User: The target is a Thoeris anti-defense Tad2 family protein from Ligilactobacillus salivarius.

Target sequence: MYINQAVKKALKSRKGMTRENMDLILFPTSSDFGCILVVPYEKSDIPITSVRWNPKAEDLLADDWKAL

Starting nanobody, numbered sequentially along the chain: QVQLVESGGGLVQPGGSLRLSCAASGFSSSDFSKYDMGWFRQAPGQGLEAVAAIQRGGGQPYYADSVKGRFTISRDNSKNTLYLQMNSLRAEDTAVYYCAAFGVRGGNIEDALYYWGQGTLVTVSS

Predicted complex (target, then binder):
Amino acid sequence: MYINQAVKKALKSRKGMTRENMDLILFPTSSDFGCILVVPYEKSDIPITSVRWNPKAEDLLADDWKAL
Amino acid sequence: QVQLVESGGGLVQPGGSLRLSCAASGFSSSDFSKYDMGWFRQAPGQGLEAVAAIQRGGGQPYYADSVKGRFTISRDNSKNTLYLQMNSLRAEDTAVYYCAAFGVRGGNIEDALYYWGQGTLVTVSS
């Protein structure tokens, strides 16, 4: 699905969204946190929940988004 | 089975203080510390607002601009508990406050586990 559809579903489910083969989860919020990044614990030595995701143009244009 | 239970909500006057607690159960003694935690709020007719977040291992907290300097998030991993100290409360802080835990068990993103409490109501009114 496109990102706007994924965001709408993720706001309802409260479980976040991701792309096919993306190794992180994005949790959209209605706040100045923006989308919260959640990185898998076991795939990174750096513990990361981070705020204000910075998308690339490819991410905004993609049609492989899914809500969790 | 993991559960998050918020407590400490209630009616308070403007300028007052409340301390919210979020008790986590169903984690093994070491598993709670592997989750990033946050407080969210939702007022009637509004979207879900992130209020504060604290990373696993007690790193630097994040705060929404609307609460900076008034609210303090903290966690006690030995008690499996997350806290929100709310000072200088305003009417605009009236909302249901939710505790949440974020993490990906086993490194598989499709097994991501998000735990949410049922919420606790905070009403700031004279």
């Amino acid at each position: 699905m496109y990102i706007n559809q994924a965001v709408k579903k993720a706001l309802k489910s409260r479980k976040g969204m991701t792309r096919e083969n993306m190794d992180l989860i994005l949790f959209p919020t209605s706040s100045d946190f923006g989308c919260i990044l959640v990185v898998p614990y076991e795939k990174s030595d750096i513990p990361i929940t981070s705020v204000r995701w910075n998308p690339k143009a490819e991410d905004l244009l993609a049609d492989d988004w899914k809500a969790l | 089975q993991v559960q998050l239970v918020e407590s400490g909500g209630g009616l308070v006057q403007p300028g007052g203080s409340l301390r919210l607690s979020c008790a986590a159960s169903g984690f093994s003694s070491s598993d709670f510390s592997k989750y990033d935690m946050g407080w969210f709020r939702q007022a009637p007719g509004q979207g879900l607002e992130a209020v504060a977040a604290i990373q696993r291992g007690g790193g630097q907290p994040y705060y929404a601009d609307s609460v900076k300097g008034r609210f303090t998030i903290s966690r006690d991993n030995s008690k499996n508990t997350l806290y929100l100290q709310m000072n200088s409360l305003r009417a605009e802080d009236t909302a249901v406050y939710y505790c949440a835990a974020f993490g990906v068990r086993g490194g598989n993103i499709e097994d991501a586990l998000y735990y949410w409490g049922q919420g606790t109501l905070v009403t700031v009114s004279s």

Model: Every structure and binding outcome here is computed, and none is measured.

User: Are the binder edits Gln55 to Leu, Phe102 to Trp and Gly106 to Ala predicted to strengthen or weaken binding?

Model: Neither, so the starting design remains the baseline. In CDR2, Leu55 trades a hydrogen bond to target Thr49's backbone for packing against Val51. In CDR3, Trp102 keeps target Val38 and swaps Phe27 for Ile36, while Ala106 only grazes the surface.

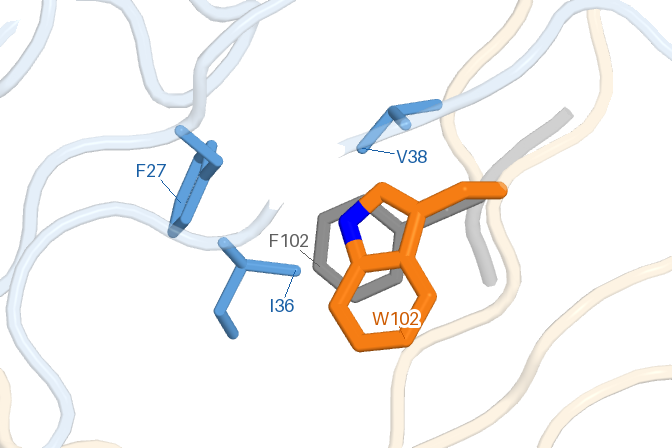
Phe102 to Trp, with the old side chain gray, the new one orange, and target Phe27, Ile36 and Val38 blue. In every panel, a dashed line is a polar contact in that particular model; the discussion ignores those that don't recur across predictions.

User: With Lys34 to Val, Ala53 to Phe and Tyr62 to Phe, should the mutant keep, gain or lose binding?

Model: It is expected to keep it. In CDR1, position 34 moves from target Tyr41 to Ile46. Phe53 rests against target Phe33 and Thr49, where alanine hardly reaches. Phe62 retains target Phe33 and Val51, suggesting the tyrosine hydroxyl is dispensable.

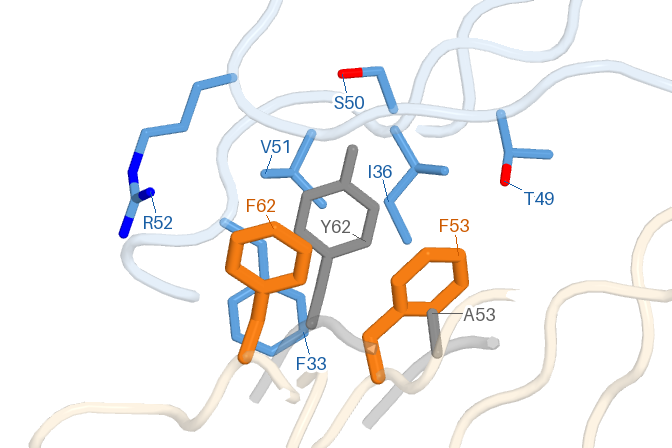
Tyr62 to Phe and Ala53 to Phe, with target Phe33, Thr49 and Val51.

User: How do Arg56 to Trp, Gly107 to Tyr and Tyr114 to Lys stack up against the baseline?

Model: Roughly level in predicted binding. Trp56 exchanges target Tyr41 for Ile46. In CDR3, Tyr107 drops a backbone hydrogen bond to target Lys43, and Lys114 leaves target Lys15 and Ile25. The contacts don't explain why these losses cost so little.

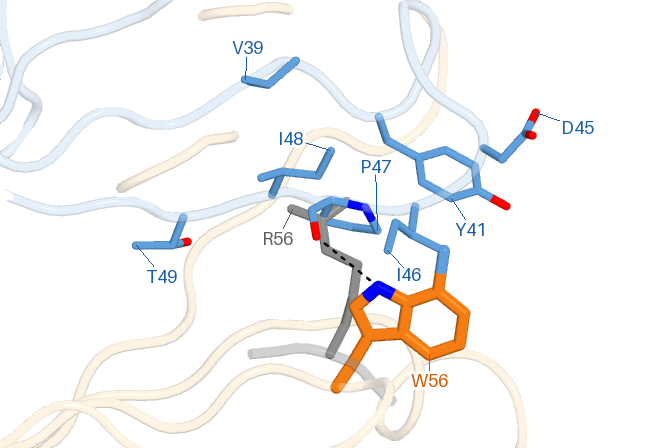
Arg56 to Trp, with target Tyr41 and Ile46.

User: What is the predicted effect of Asp36 to Asn, Val104 to Phe and Tyr114 to Gln?

Model: Decline. In the baseline, CDR1's Asp36 hydrogen-bonds to target Thr49 through both its backbone and side chain, and Val104 lies against target Pro40. Altering those bonds or crowding the proline could hurt, but the mutant cannot be placed reliably enough to tell.

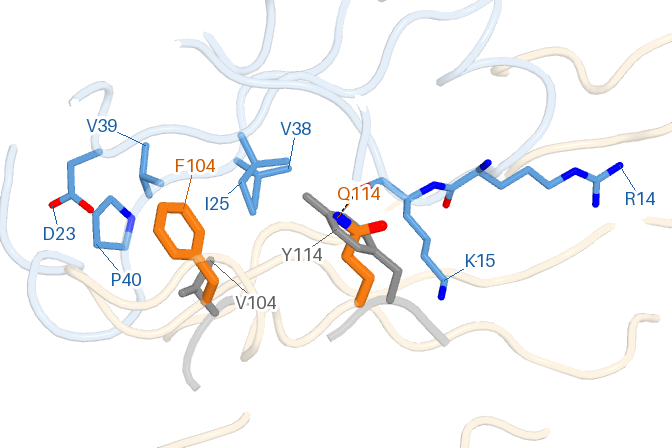
Val104 to Phe and Tyr114 to Gln, with target Lys15, Ile25 and Pro40.

User: After Asp36 to His, Arg56 to Met and Ile109 to Trp, how well does the nanobody bind?

Model: Less well, the prediction says, and its position on the target is uncertain. Histidine may not reproduce aspartate's hydrogen bonds, and tryptophan may be too bulky where CDR3's Ile109 meets target Asp23, Leu24 and Ile25.

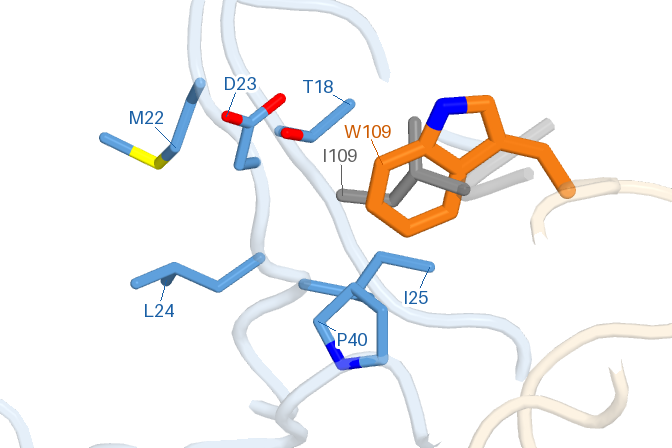
Ile109 to Trp, with target Asp23, Leu24 and Ile25.

User: Do Gly107 to Phe and Tyr114 to Leu strengthen or weaken binding?

Model: Neither; predicted binding stays about the same. Phe107 replaces the hydrogen bond to target Lys43 with packing against Lys43 and Ser44. Leu114 keeps target Lys15 and trades Ile25 for Phe27, so an aromatic ring seems optional here.

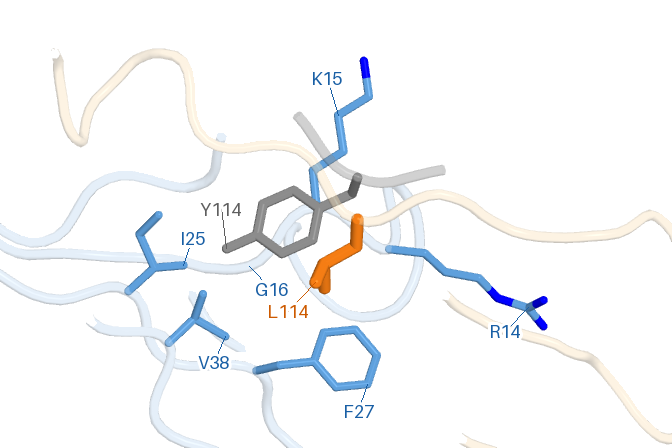
Tyr114 to Leu, with target Lys15, Ile25 and Phe27.

User: Is a mutant with Gly107 to Gln and Tyr114 to His expected to keep, gain or lose binding?

Model: Likely to keep it. Gln107 just brushes target Glu42, His114 finds no lasting partner, and binder Ile109 slips off target Asp23 and Leu24. The original contacts at 107 and 114 again appear expendable.

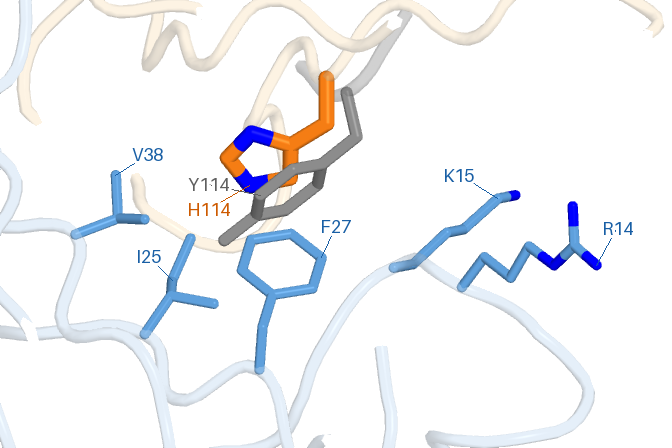
Tyr114 to His, with target Lys15 and Ile25.

User: Where do Asp36 to Leu, Phe102 to Met and Ile109 to Tyr stand against the baseline?

Model: Behind it in predicted binding, with no dependable model of the complex. Leucine's side chain cannot hydrogen-bond to target Thr49, a plausible cause, although the other edits also change the side chains facing target Phe27, Val38 and Ile25.

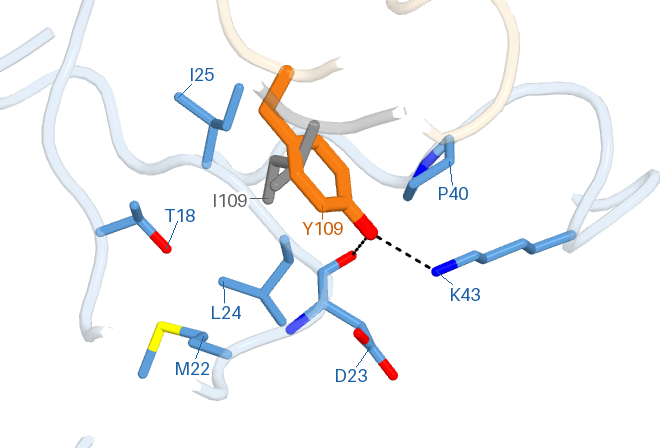
Ile109 to Tyr, with target Asp23, Leu24 and Ile25.

User: Give a verdict on the predicted binding change from Ile109 to Pro and Tyr114 to Phe.

Model: None. Pro109 holds target Ile25 but releases Asp23 and Leu24, while Phe114 adds target Val38 to Lys15 and Ile25. A loss and a gain may be cancelling.

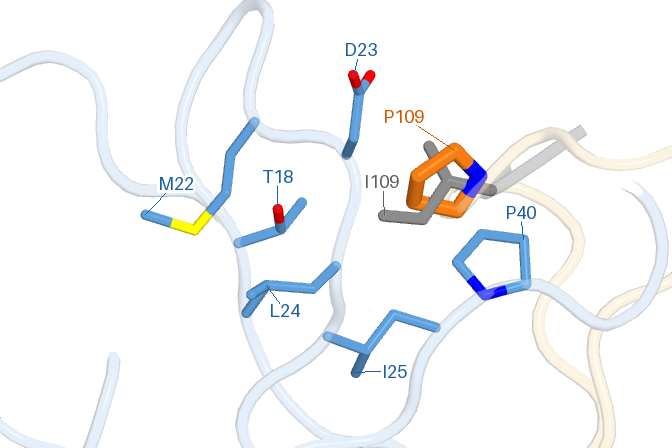
Ile109 to Pro, with target Asp23, Leu24 and Ile25.

User: After Gly106 to Leu, Gly107 to Thr and Glu110 to Arg, how well does it bind?

Model: About as well as before, by prediction, so the baseline is still the starting design. Leu106 reaches target Pro40 and Glu42, while Thr107 disengages. Arg110 gives up a salt bridge with target Lys66 and sits beside that like charge, perhaps compensated by a hydrogen bond to target Glu20's backbone.

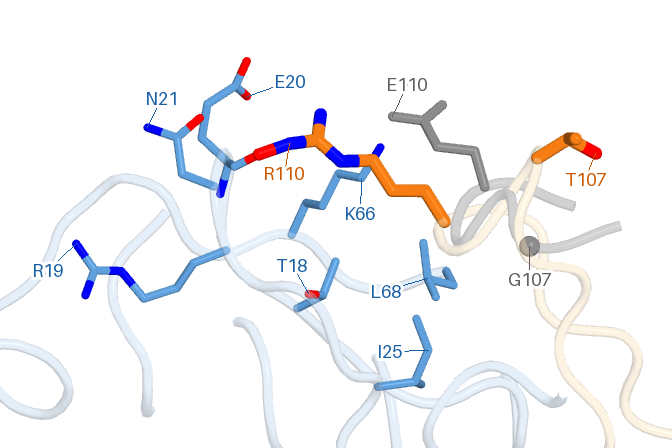
Glu110 to Arg and Gly107 to Thr, with target Glu20 and Lys66.

User: Are Tyr62 to Phe and Phe102 to Thr predicted to strengthen or weaken binding?

Model: Predicted to weaken it, and no trustworthy arrangement emerges. Phe62 is tolerated in an earlier mutant, so suspicion falls on Thr102, which puts a polar group where a ring meets the hydrophobic target residues Phe27 and Val38.

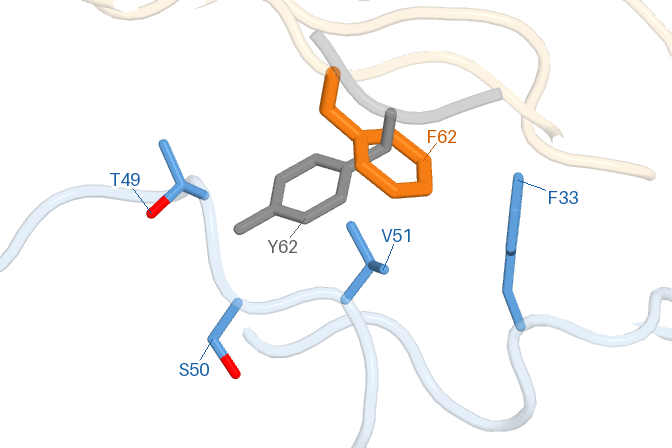
Tyr62 to Phe, with target Phe33 and Val51.

User: Should Ser28 to Thr, Ala53 to Met and Tyr114 to Phe keep, gain or lose binding?

Model: A large gain is expected, and this mutant becomes the baseline. Where alanine only skims target Phe33, flexible Met53 spans Phe33, Ile36 and Thr49, apparently filling a mostly hydrophobic gap. Phe114 adds target Phe27 and Val38, and Thr28 makes no stable contact. Met53 is a plausible driver, though no mutant isolates it, and the level result with Phe53 suggests bulk alone is insufficient.

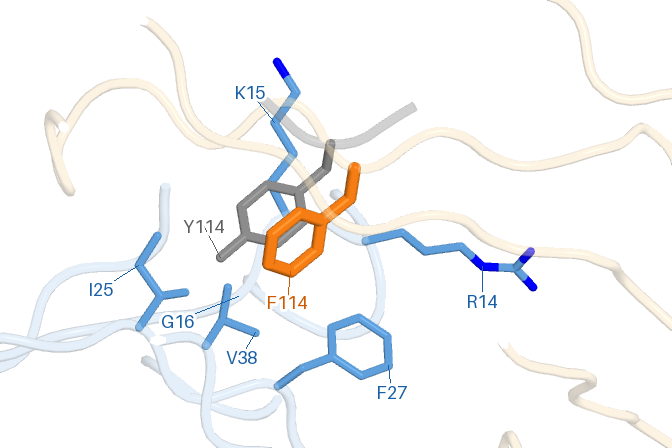
Tyr114 to Phe, with target Lys15, Ile25, Phe27 and Val38.

User: How do Asp36 to Met, Tyr62 to Met and Ile109 to Val compare with this baseline?

Model: Far behind it in predicted binding. Met62 keeps its partners and Val109 keeps most, but Met36 loses the hydrogen bonds to target Thr49, as does binder Gln55. That points to the loss of a polar anchor that a hydrophobic side chain cannot replace.

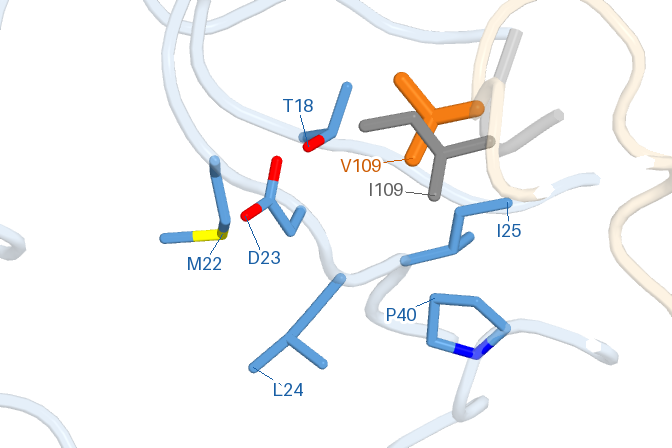
Ile109 to Val, with target Asp23, Leu24, Ile25 and Pro40.

User: What is predicted for Met53 to Ala, Glu110 to Leu and Phe114 to Tyr?

Model: Decline, and a steep one. Ala53 no longer reaches target Ile36 or Thr49, Tyr114 loses target Ile25 and Val38, and Leu110 cannot form the salt bridge with target Lys66. An earlier mutant loses that bridge without harm, so the two reversions are the likelier cause.

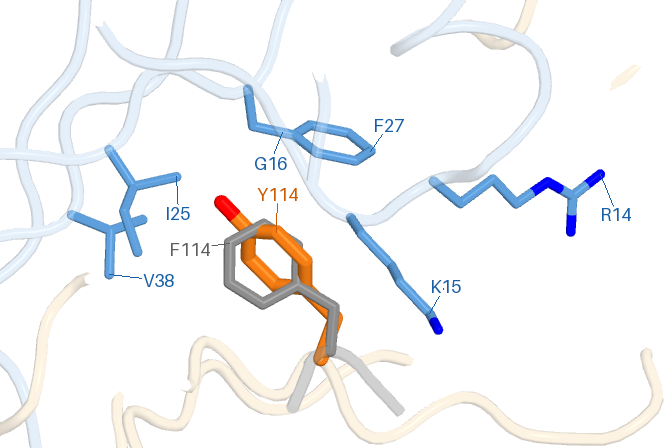
Phe114 to Tyr, with target Lys15, Ile25, Phe27 and Val38.

User: After Tyr62 to Leu, Phe102 to Val and Val104 to Ile, how well does it bind?

Model: Better than before, by prediction, and all three edits join the baseline. Leu62 keeps target Phe33 but leaves Val51. Position 102 moves from target Thr49 to Ile48, and Ile104 trades target Asp45 and Pro47 for Val39, Pro40 and Ile48. Binder Asp36 also gains a hydrogen bond to target Ile48's backbone. Together, the branched side chains may let the loops settle around that isoleucine.

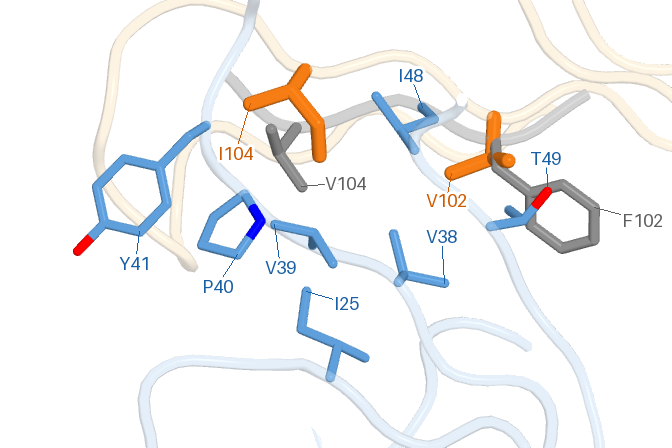
Val104 to Ile and Phe102 to Val, with target Val39, Pro40 and Ile48.

User: Do Met53 to Asp, Arg56 to Gly and Phe114 to Trp strengthen or weaken binding?

Model: They are predicted to weaken it greatly, and the binder shifts on the target. Asp53 leaves the hydrophobic patch to pair with target Arg14, and Trp114 moves to target Thr29, Leu37 and Ser50. Gly56 loses arginine's hydrogen bonds to the target backbone at Lys43 and Ile46, and binder Asp36 loses those at Ile48 and Thr49. Charge at 53 may be poorly suited, but the shift obscures each edit's share.

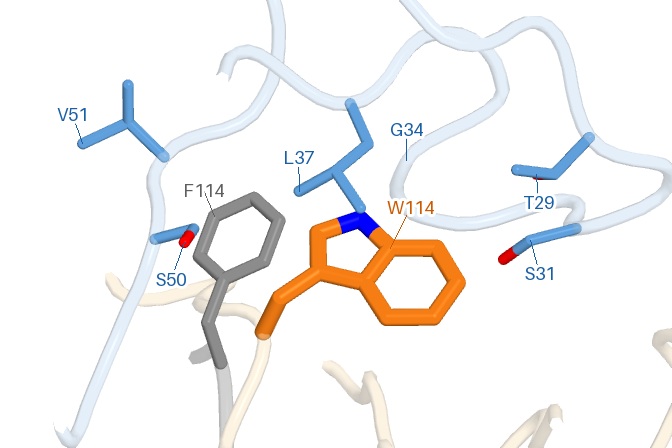
Phe114 to Trp, with the old binder laid onto the new pose beside target Thr29, Leu37 and Ser50.

User: Are Gln55 to Leu, Val102 to Leu and Gly103 to Leu expected to keep, gain or lose binding?

Model: A heavy loss is expected. The leucines all find packing, against target Ile48, Val51, Val38 and Tyr41. However, position 55 loses its hydrogen bond to the target backbone, and binder Asp36 loses its own. Since Leu55 is tolerated earlier, added bulk at 102 and 103 may be displacing the anchor.

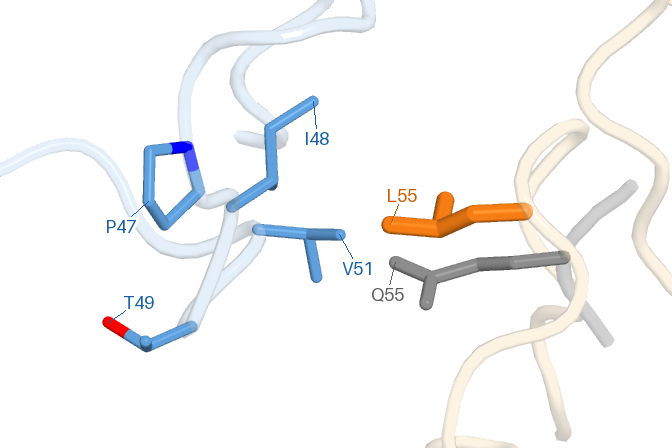
Gln55 to Leu, with target Pro47, Ile48, Thr49 and Val51.

User: How do Asn108 to Ser and Leu113 to Glu stack up against the baseline?

Model: Ahead of it in predicted binding, so both CDR3 edits are kept. Position 108 only grazes target Pro40 before and after, and neither residue at 113 has a steady partner. Binder Lys34 gains packing against target Ser44, but the contacts don't clearly explain the improvement.

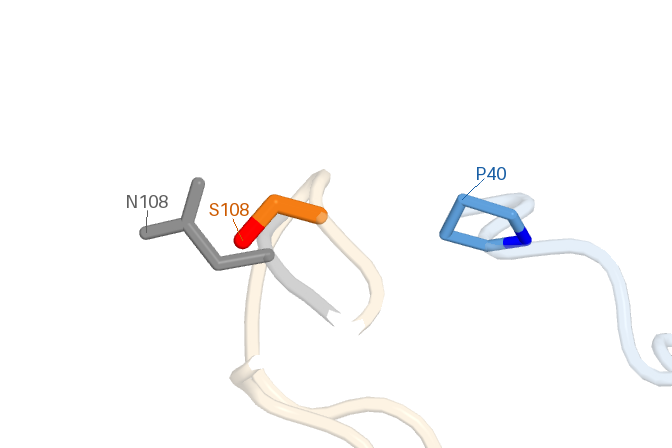
Asn108 to Ser, with target Pro40.

User: Which design is best overall?

Model: That last mutant, which is predicted to bind far better than the start. It carries Ser28 to Thr, Ala53 to Met, Tyr62 to Leu, Phe102 to Val, Val104 to Ile, Asn108 to Ser, Leu113 to Glu and Tyr114 to Phe.

Final sequence: QVQLVESGGGLVQPGGSLRLSCAASGFTSSDFSKYDMGWFRQAPGQGLEAVAMIQRGGGQPLYADSVKGRFTISRDNSKNTLYLQMNSLRAEDTAVYYCAAVGIRGGSIEDAEFYWGQGTLVTVSS

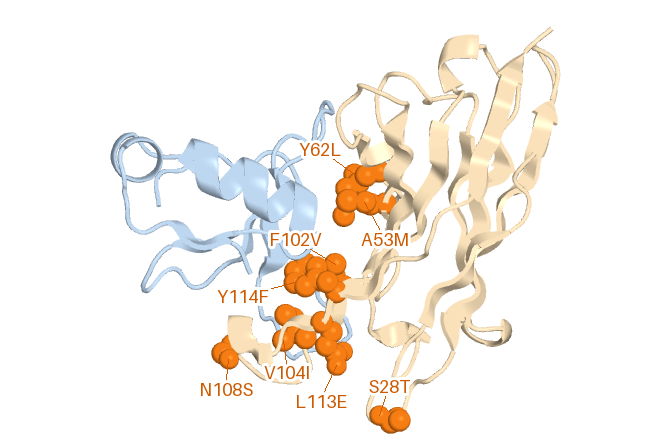
The whole final complex, with the target pale blue, the binder pale orange and side chains that differ from the start as orange spheres.

User: What does this target want from a binder?

Model: The predictions favor hydrogen bonds to its backbone alongside well-fitted hydrophobic packing. On the polar side, binder Asp36 and Gln55 hold target Ile48 and Thr49, and binder Arg56 reaches the target backbone at Tyr41, Lys43 and Ile46.

For packing, they favor Met53 and Leu62 against target Phe33, branched Val102 and Ile104 against target Ile48, and aliphatic Ile109 and aromatic Phe114 around target Ile25. The unedited framework residues Phe40, Leu48 and Trp116 cover target Phe27. Binder position 107 accepts varied side chains.

They disfavor replacing Asp36, since every mutant that does so fares worse. Also best avoided are a small or charged residue at 53, a polar one at 102, and enlarging Val102 and Gly103 together. Because the edits come in groups, these preferences for single positions remain inferences.